Fitting a minibinder to the loops of a nitroreductase

The surface this binder covers is made of loops, where arginines and exposed backbone lie among aromatic side chains. It belongs to a nitroreductase from the Terrabacteria group, and the binder is a three-helix protein of 66 residues.

Target: MNFLSMTKARYSVRKFSADPVEPERLDRILEAARNAPTAHNNQPQRIFVMQSPEALAIVDACTRGRFGAPVVLILCYDANESWKRKDGYDSGEVDLGIIGTHIMFEAVEQGLGTCWIAMFKPEEVRLRLSLPDHINPIAMMPIGHPAPDAEPYQFHDQRRLLADTVIRK

Starting binder: GRLSAEESAELIAEMREDARERQRRFGVTDDDAADAMFDDAVRWFARQNGDDDDPELLALLFYGFN

The two are predicted to dock like this:
């Protein structure tokens, strides 16, 4: 599948099979994350791979949005390492957004689904993982085989016209 | 935390109003039509999640990334 077709095919999976994710597929996803660009090449990402029953119980305490996935990534950045522009801009969240899209598309290539979860309890994550104050959790990302009856939400294909979002100068 | 019945009703009403605003961006200006689309989305999501109609779970769909 070419990349443009992949950008149409990727969707947020909200119903997962309990089948385990093959370790080599997860390794390729994490390698794609490692290859993502980051500001000044600072690589401030801290990715927690939640797979054990104990780890998944932590996820379930922090969000309703695991959707049965056997693996969840918790995407964090280290604010001591993220690039800071002189006007106060911090690139950490943008870096993790870029990393997260690399994860999403490698998952599609591996035949897996993902969902970017912003609705979680960040203070519960900090408590349960004993995170220092400079480690900022910004998303959880369930990963797994989509359930056989999983389907995109009806608004997945509802896209604004290109002319509405692209300004040509 | 768990929502009270009042908080649940408030969350559902907020989602419905937000859904109307969203649909106007796509040319759906009839609130009854937007509400029908919202109701369809609620039914779809319940089927995906074992017929769980918890408003906090529904919010993951409505304010989530697609």
């Amino acid at each position: 599948m070419n990349f443009l077709s992949m950008t149409k095919a990727r969707y947020s999976v909200r119903k997962f099979s309990a089948d385990p994710v093959e370790p080599e597929r997860l390794d390729r996803i994490l390698e794609a994350a490692r290859n993502a660009p980051t500001a000044h090449n600072n690589q401030p990402q801290r990715i927690f791979v939640m797979q054990s029953p104990e780890a998944l119980a932590i996820v379930d305490a922090c969000t309703r949005g695991r959707f049965g996935a056997p693996v969840v990534l918790i995407l964090c950045y280290d604010a001591n390492e993220s690039w800071k522009r002189k006007d106060g801009y911090d690139s950490g969240e943008v870096d993790l957004g870029i990393i997260g899209t690399h994860i999403m598309f490698e998952a599609v290539e591996q035949g897996l689904g993902t969902c970017w979860i912003a609705m979680f309890k960040p203070e519960e994550v900090r408590l349960r993982l004993s995170l220092p104050d400079h480690i900022n959790p910004i998303a959880m990302m369930p990963i797994g085989h989509p359930a056989p009856d999983a389907e995109p939400y009806q608004f997945h294909d509802q896209r604004r016209l290109l002319a509405d979002t692209v300004i040509r100068k | 935390g768990r929502l009270s019945a009042e908080e649940s009703a408030e969350l559902i009403a907020e989602m419905r109003e937000d859904a109307r605003e969203r649909q106007r961006r796509f040319g759906v200006t009839d609130d009854d039509a937007a509400d029908a689309m919202f109701d369809d989305a609620v039914r779809w999501f319940a089927r995906q999640n074992g017929d769980d109609d918890d408003p906090e779970l529904l919010a993951l769909l409505f304010y989530g990334f697609n």

All structures and outcomes here are computed, and none has been confirmed by experiment.

At the start, the binder's helix 1 lies against target F155 and Q158 to R160. Helix 2 meets target E151, Y153 and F67, while helix 3 and the tail reach R14, R64 and M119. Each mutant is compared with the parent, the best design so far, and every edit is to the binder.

What does R22Y do in helix 1? Prediction: binding is improved. The arginine packs against target F155, and the tyrosine keeps that contact while also packing against and hydrogen bonding to Q158. A ring with a polar tip plausibly suits these aromatic and amide neighbors. This mutant becomes the parent.

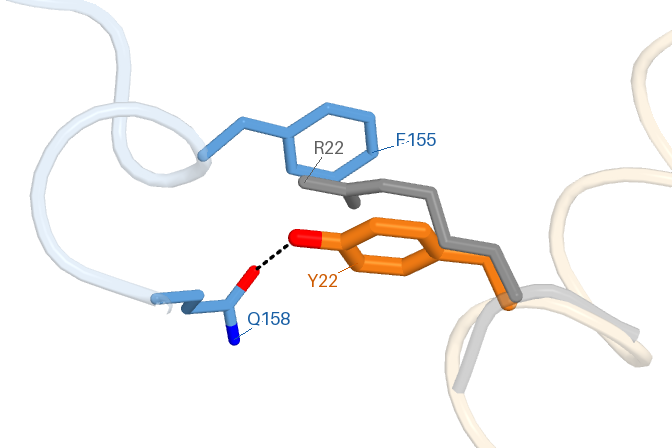
R22Y beside target F155 and Q158, with the old side chain in gray, the new one in orange and target residues in blue. These views use one predicted model apiece and draw its polar contacts as dashes; the text counts only contacts that most of the models share.

How do Y22Q and N66F fare together? Prediction: binding is reduced. Q22 still touches target F155 but lets go of Q158. At the binder's last position, phenylalanine packs against target Y153 and F155, but the hydrogen bonds to R14 and S12 disappear. Lost polar contacts at either position could be responsible.

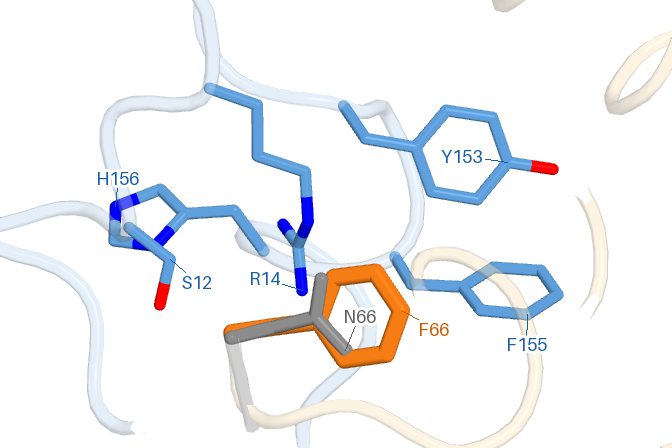
N66F with target S12, R14, Y153, F155 and H156.

What about Q23R with Y63W? Prediction: the pair is deleterious. Like the glutamine before it, R23 in helix 1 only grazes the target, while W63 in helix 3 turns a glancing contact with target M119 into packing. Binder F45 slips off target R14, but the contacts offer no clear explanation.

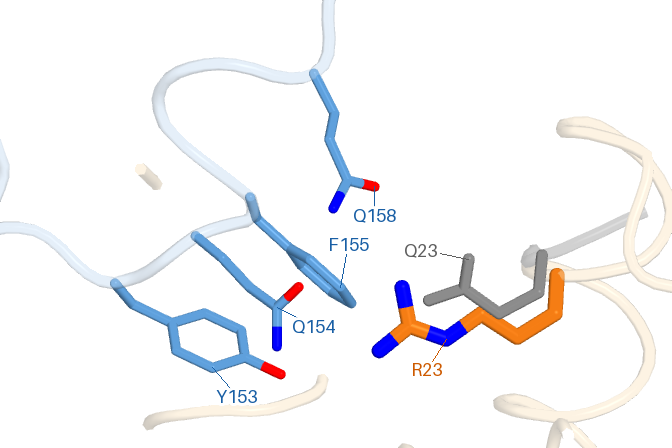
Q23R near target Y153, Q154, F155 and Q158.

What happens with L60T and F62N in helix 3? Prediction: binding is reduced. L60 nestles among target R64, G65, F67 and I117, whereas threonine reaches only R64. N62 gives up a faint touch on target F155. The smaller, more polar residue at 60 probably leaves a greasy patch uncovered, though neither edit is tested alone.

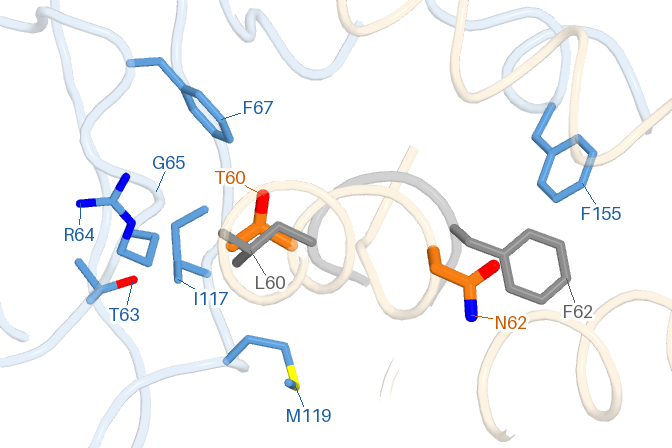
L60T and F62N with target R64, G65, F67, I117 and F155.

And F26Y with F62Y? Prediction: adding these hydroxyls is deleterious. F26 in helix 1 rests on target Q158 and R160, which tyrosine merely brushes. Y62 gains packing on target F155, apparently too little to compensate.

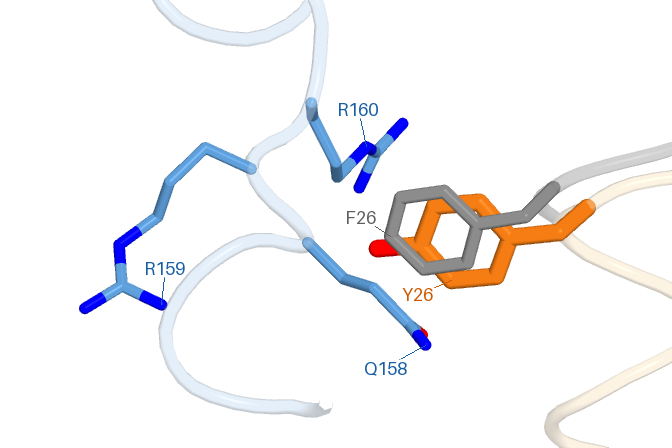
F26Y beside target Q158, R159 and R160.

What do A19F and Y22Q do in helix 1? Prediction: binding is improved. A19 has no lasting contact, but phenylalanine reaches target F155 as Q22 withdraws from the interface. Binder M37 also packs on F155, and Q23 hydrogen bonds to target Q158. The job of covering F155 seems to pass to a ring one helical turn away. Both edits enter the parent.

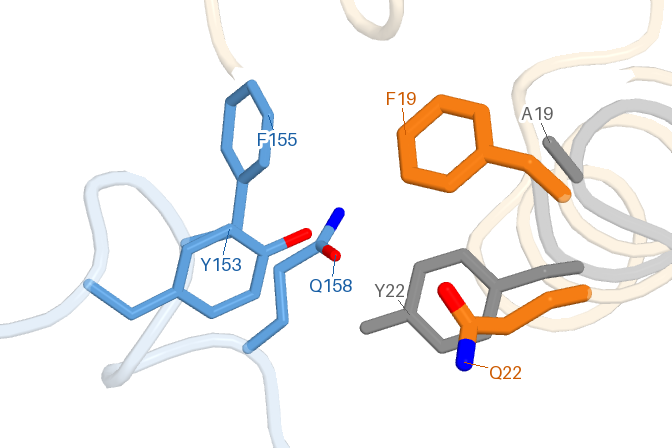
A19F and Y22Q with target Y153, F155 and Q158.

How does F19A fare with F45W? Prediction: the combination is deleterious. Alanine cannot reach target F155. In helix 2, W45 keeps the contact with target F67 and adds R14, so the missing ring at 19 is the more obvious suspect, although the larger indole may cost something too.

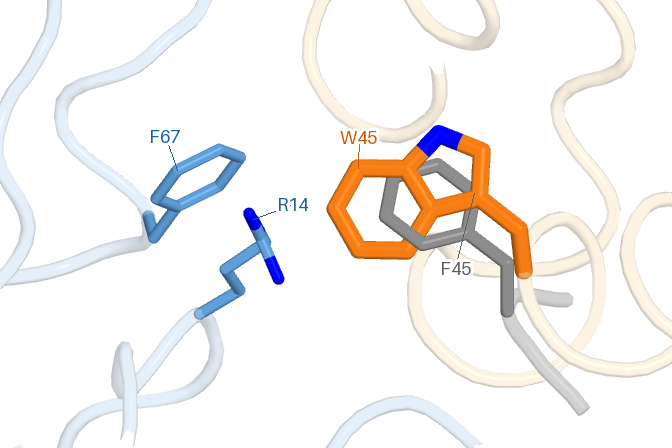
F45W against target R14 and F67.

What comes of N49Q with Y63W? Prediction: the pair is beneficial. N49 in helix 2 hardly reaches target R14 and F67. Glutamine, one carbon longer, hydrogen bonds to the R14 backbone and packs on F67. W63 again settles on target M119, where a broad ring suits the flexible, nonpolar methionine. Its earlier appearance in a deleterious pair leaves its share of the gain uncertain. Both edits are carried forward.

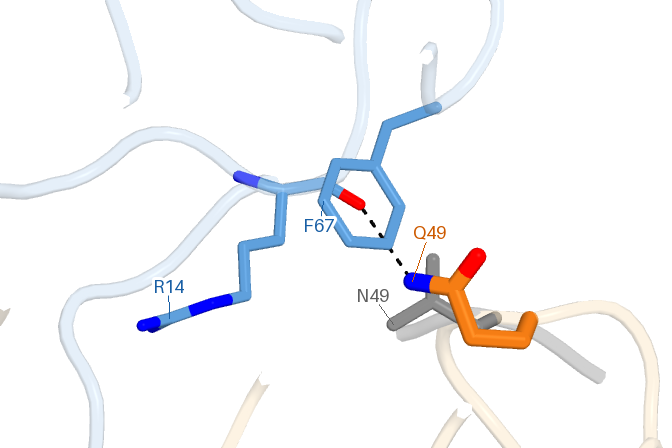
N49Q beside target R14 and F67.

What does F45Y do alone? Prediction: binding is reduced. F45 now packs against both target R14 and F67, and tyrosine keeps only R14. The hydroxyl is the sole chemical difference, which suggests that this spot accommodates a polar tip poorly.

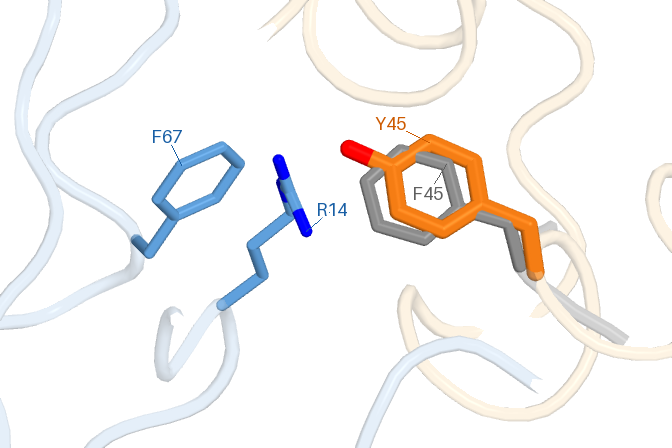
F45Y with target R14 and F67.

What about F19L with A41I? Prediction: binding is greatly reduced. Leucine loses target F155. In helix 2, isoleucine packs on target Y153 and F155, which alanine only skims, but binder F45 comes away from R14 and F67. The branched side chain may displace helix 2, compounding the loss at 19.

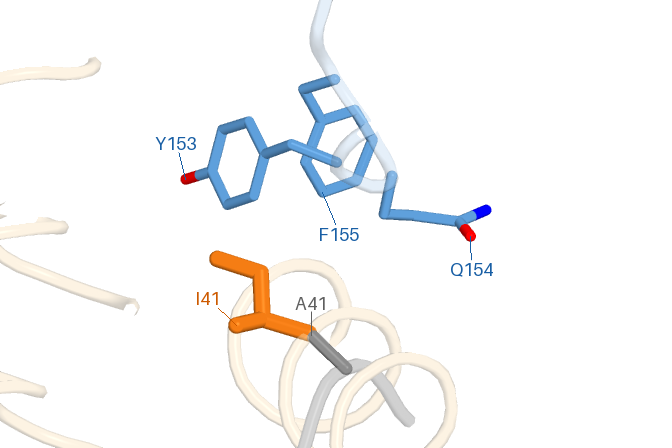
A41I near target Y153, Q154 and F155.

How do L60W and F65L fare? Prediction: they are strongly deleterious. W60 keeps the leucine's contacts and adds target M119, while L65 in the tail retains the backbone hydrogen bonds and the packing on target W116. The losses are nearby: binder D52 and L57 leave target R64, and L61 leaves R14. Tryptophan may be too bulky, though a smaller residue against W116 could also matter.

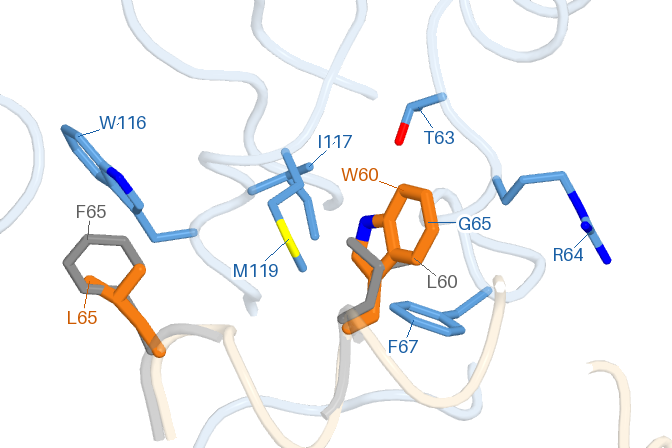
L60W and F65L with target R64, G65, F67, W116, I117 and M119.

What follows from F19G and L57T? Prediction: binding is sharply reduced. Glycine leaves target F155 without its partner ring. In helix 3, L57 lies along target R64, which threonine scarcely reaches. Both new residues are also poorer helix formers, which may add to the cost.

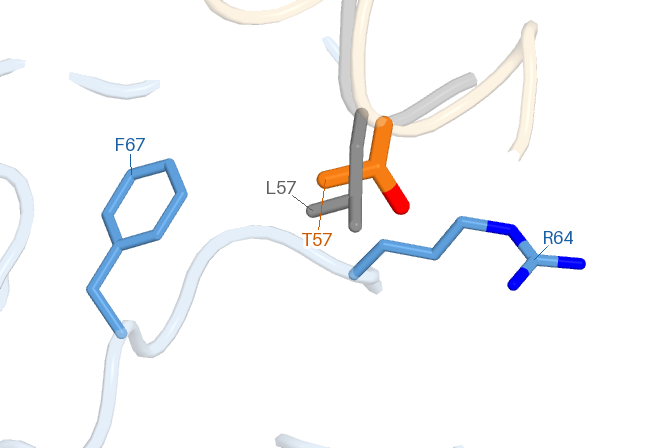
L57T near target R64 and F67.

What do F19Y and D40E do? Prediction: binding is reduced. Y19 makes only light contact with target Y153 and F155, while the longer E40 in helix 2 gains packing on Q154. Binder R2 also comes near target R64, a like charge. Looser packing on F155 is a plausible cause, but is not isolated.

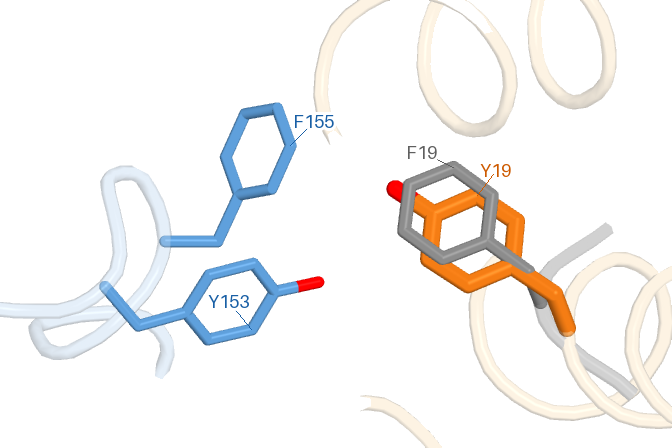
F19Y with target Y153 and F155.

What if F45Y is paired with F62M? Prediction: the mutant is deleterious. Y45 loosens from both target R14 and F67, and M62 largely gives up the phenylalanine's packing on Y153. Since F45Y alone reduces predicted binding, it may be enough to explain this.

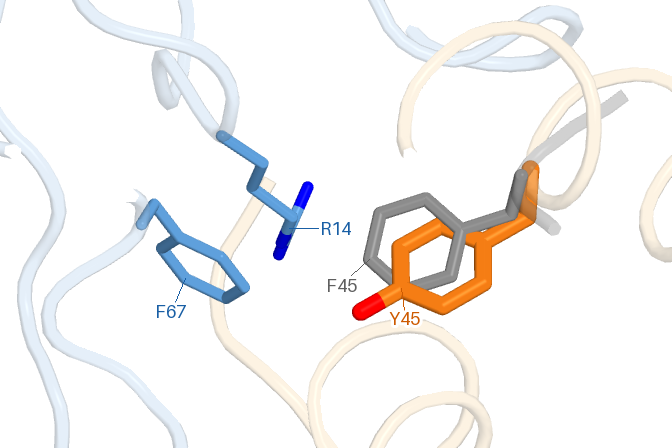
F45Y beside target R14 and F67.

And F62V by itself? Prediction: the edit is neutral. Valine loses the packing on target Y153, yet predicted binding is essentially unchanged, so that contact appears dispensable. This also points toward the partner edits in the earlier mutants at 62. The parent keeps F62.

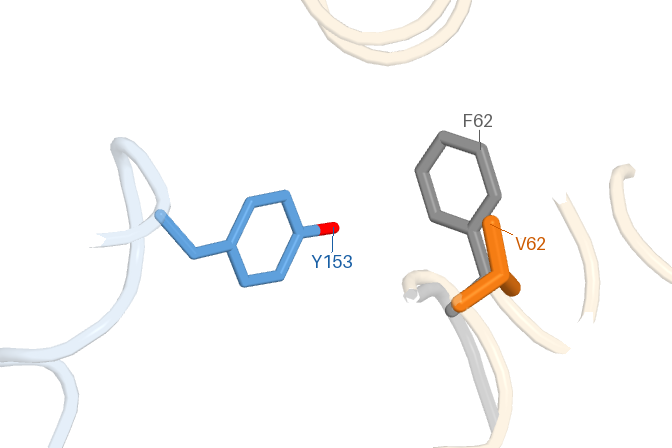
F62V near target Y153.

How do F26T and L61I fare? Prediction: binding is reduced. Threonine hydrogen bonds to target Q158 but gives up the ring's packing across Q158, R159 and R160. I61 in helix 3 keeps the leucine's contacts with target R14 and Y153. The lost flat surface at 26 is the likelier cause.

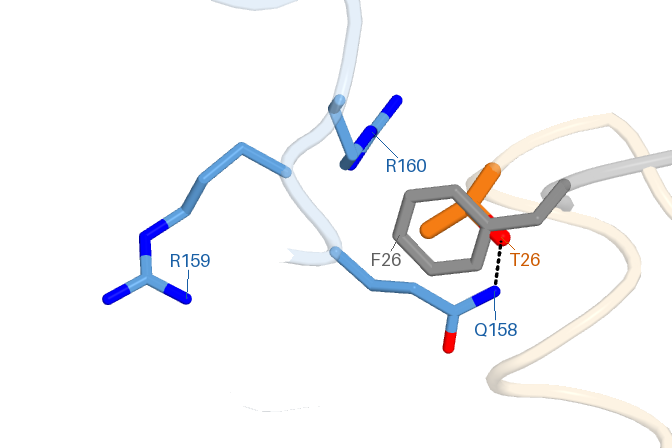
F26T with target Q158, R159 and R160.

What happens with F26L and A41D? Prediction: binding is greatly reduced. L26 holds target Q158 and R160 but loses R159. D41 hydrogen bonds to target Y153 and Q154, yet binder F19 leaves F155, F45 leaves R14, and W44 loses its hydrogen bond to E151. A charge in this close space may disturb more than its new bonds repay.

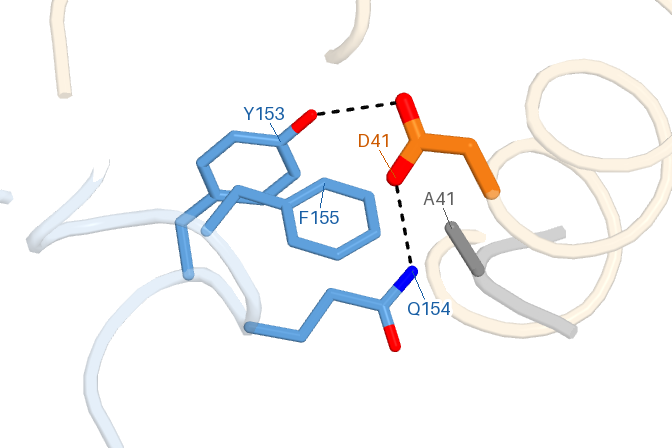
A41D beside target Y153, Q154 and F155.

The best design overall is the parent formed by the N49Q and Y63W mutant. It differs from the start by A19F, R22Q, N49Q and Y63W, with greatly improved predicted binding and a confidently modelled interface.

Final binder: GRLSAEESAELIAEMREDFREQQRRFGVTDDDAADAMFDDAVRWFARQQGDDDDPELLALLFWGFN

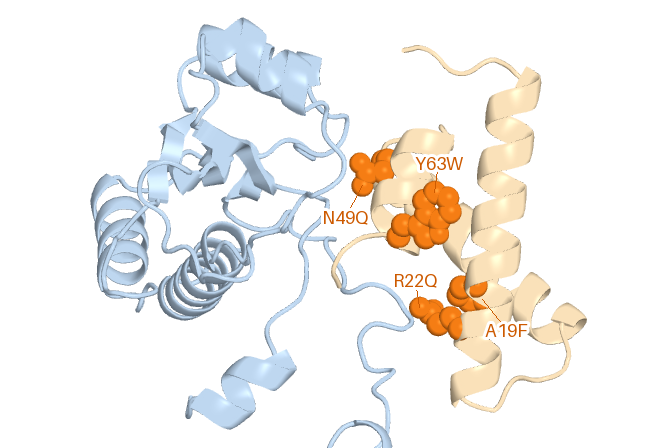
The final complex, with the target in pale blue, the binder in pale orange and the side chains that differ from the start as orange spheres.

The predictions favor phenylalanine at three binder positions: 19 against target F155, 26 across Q158 to R160, and 45 between R14 and F67. They also favor the pairing of Q49, long enough to reach the target's R14 backbone, with W63 on M119. Leucines at 57 and 60 suit the patch around target R64, while position 62 tolerates valine.

Polar contacts complete the modelled interface. Binder D52 and D54 form salt bridges with target R64, W44 hydrogen bonds to E151, and the tail residues F65 and N66 bond to the loop from R10 to R14. Most of these are untested by edits.

The predictions argue against a hydroxyl on the ring at 45, and probably at 19 and 26, against shrinking 19, 26, 57 or 60, and against tryptophan at 60 or bulk or charge at 41. Apart from position 45, these cautions rest on paired edits and are correspondingly tentative.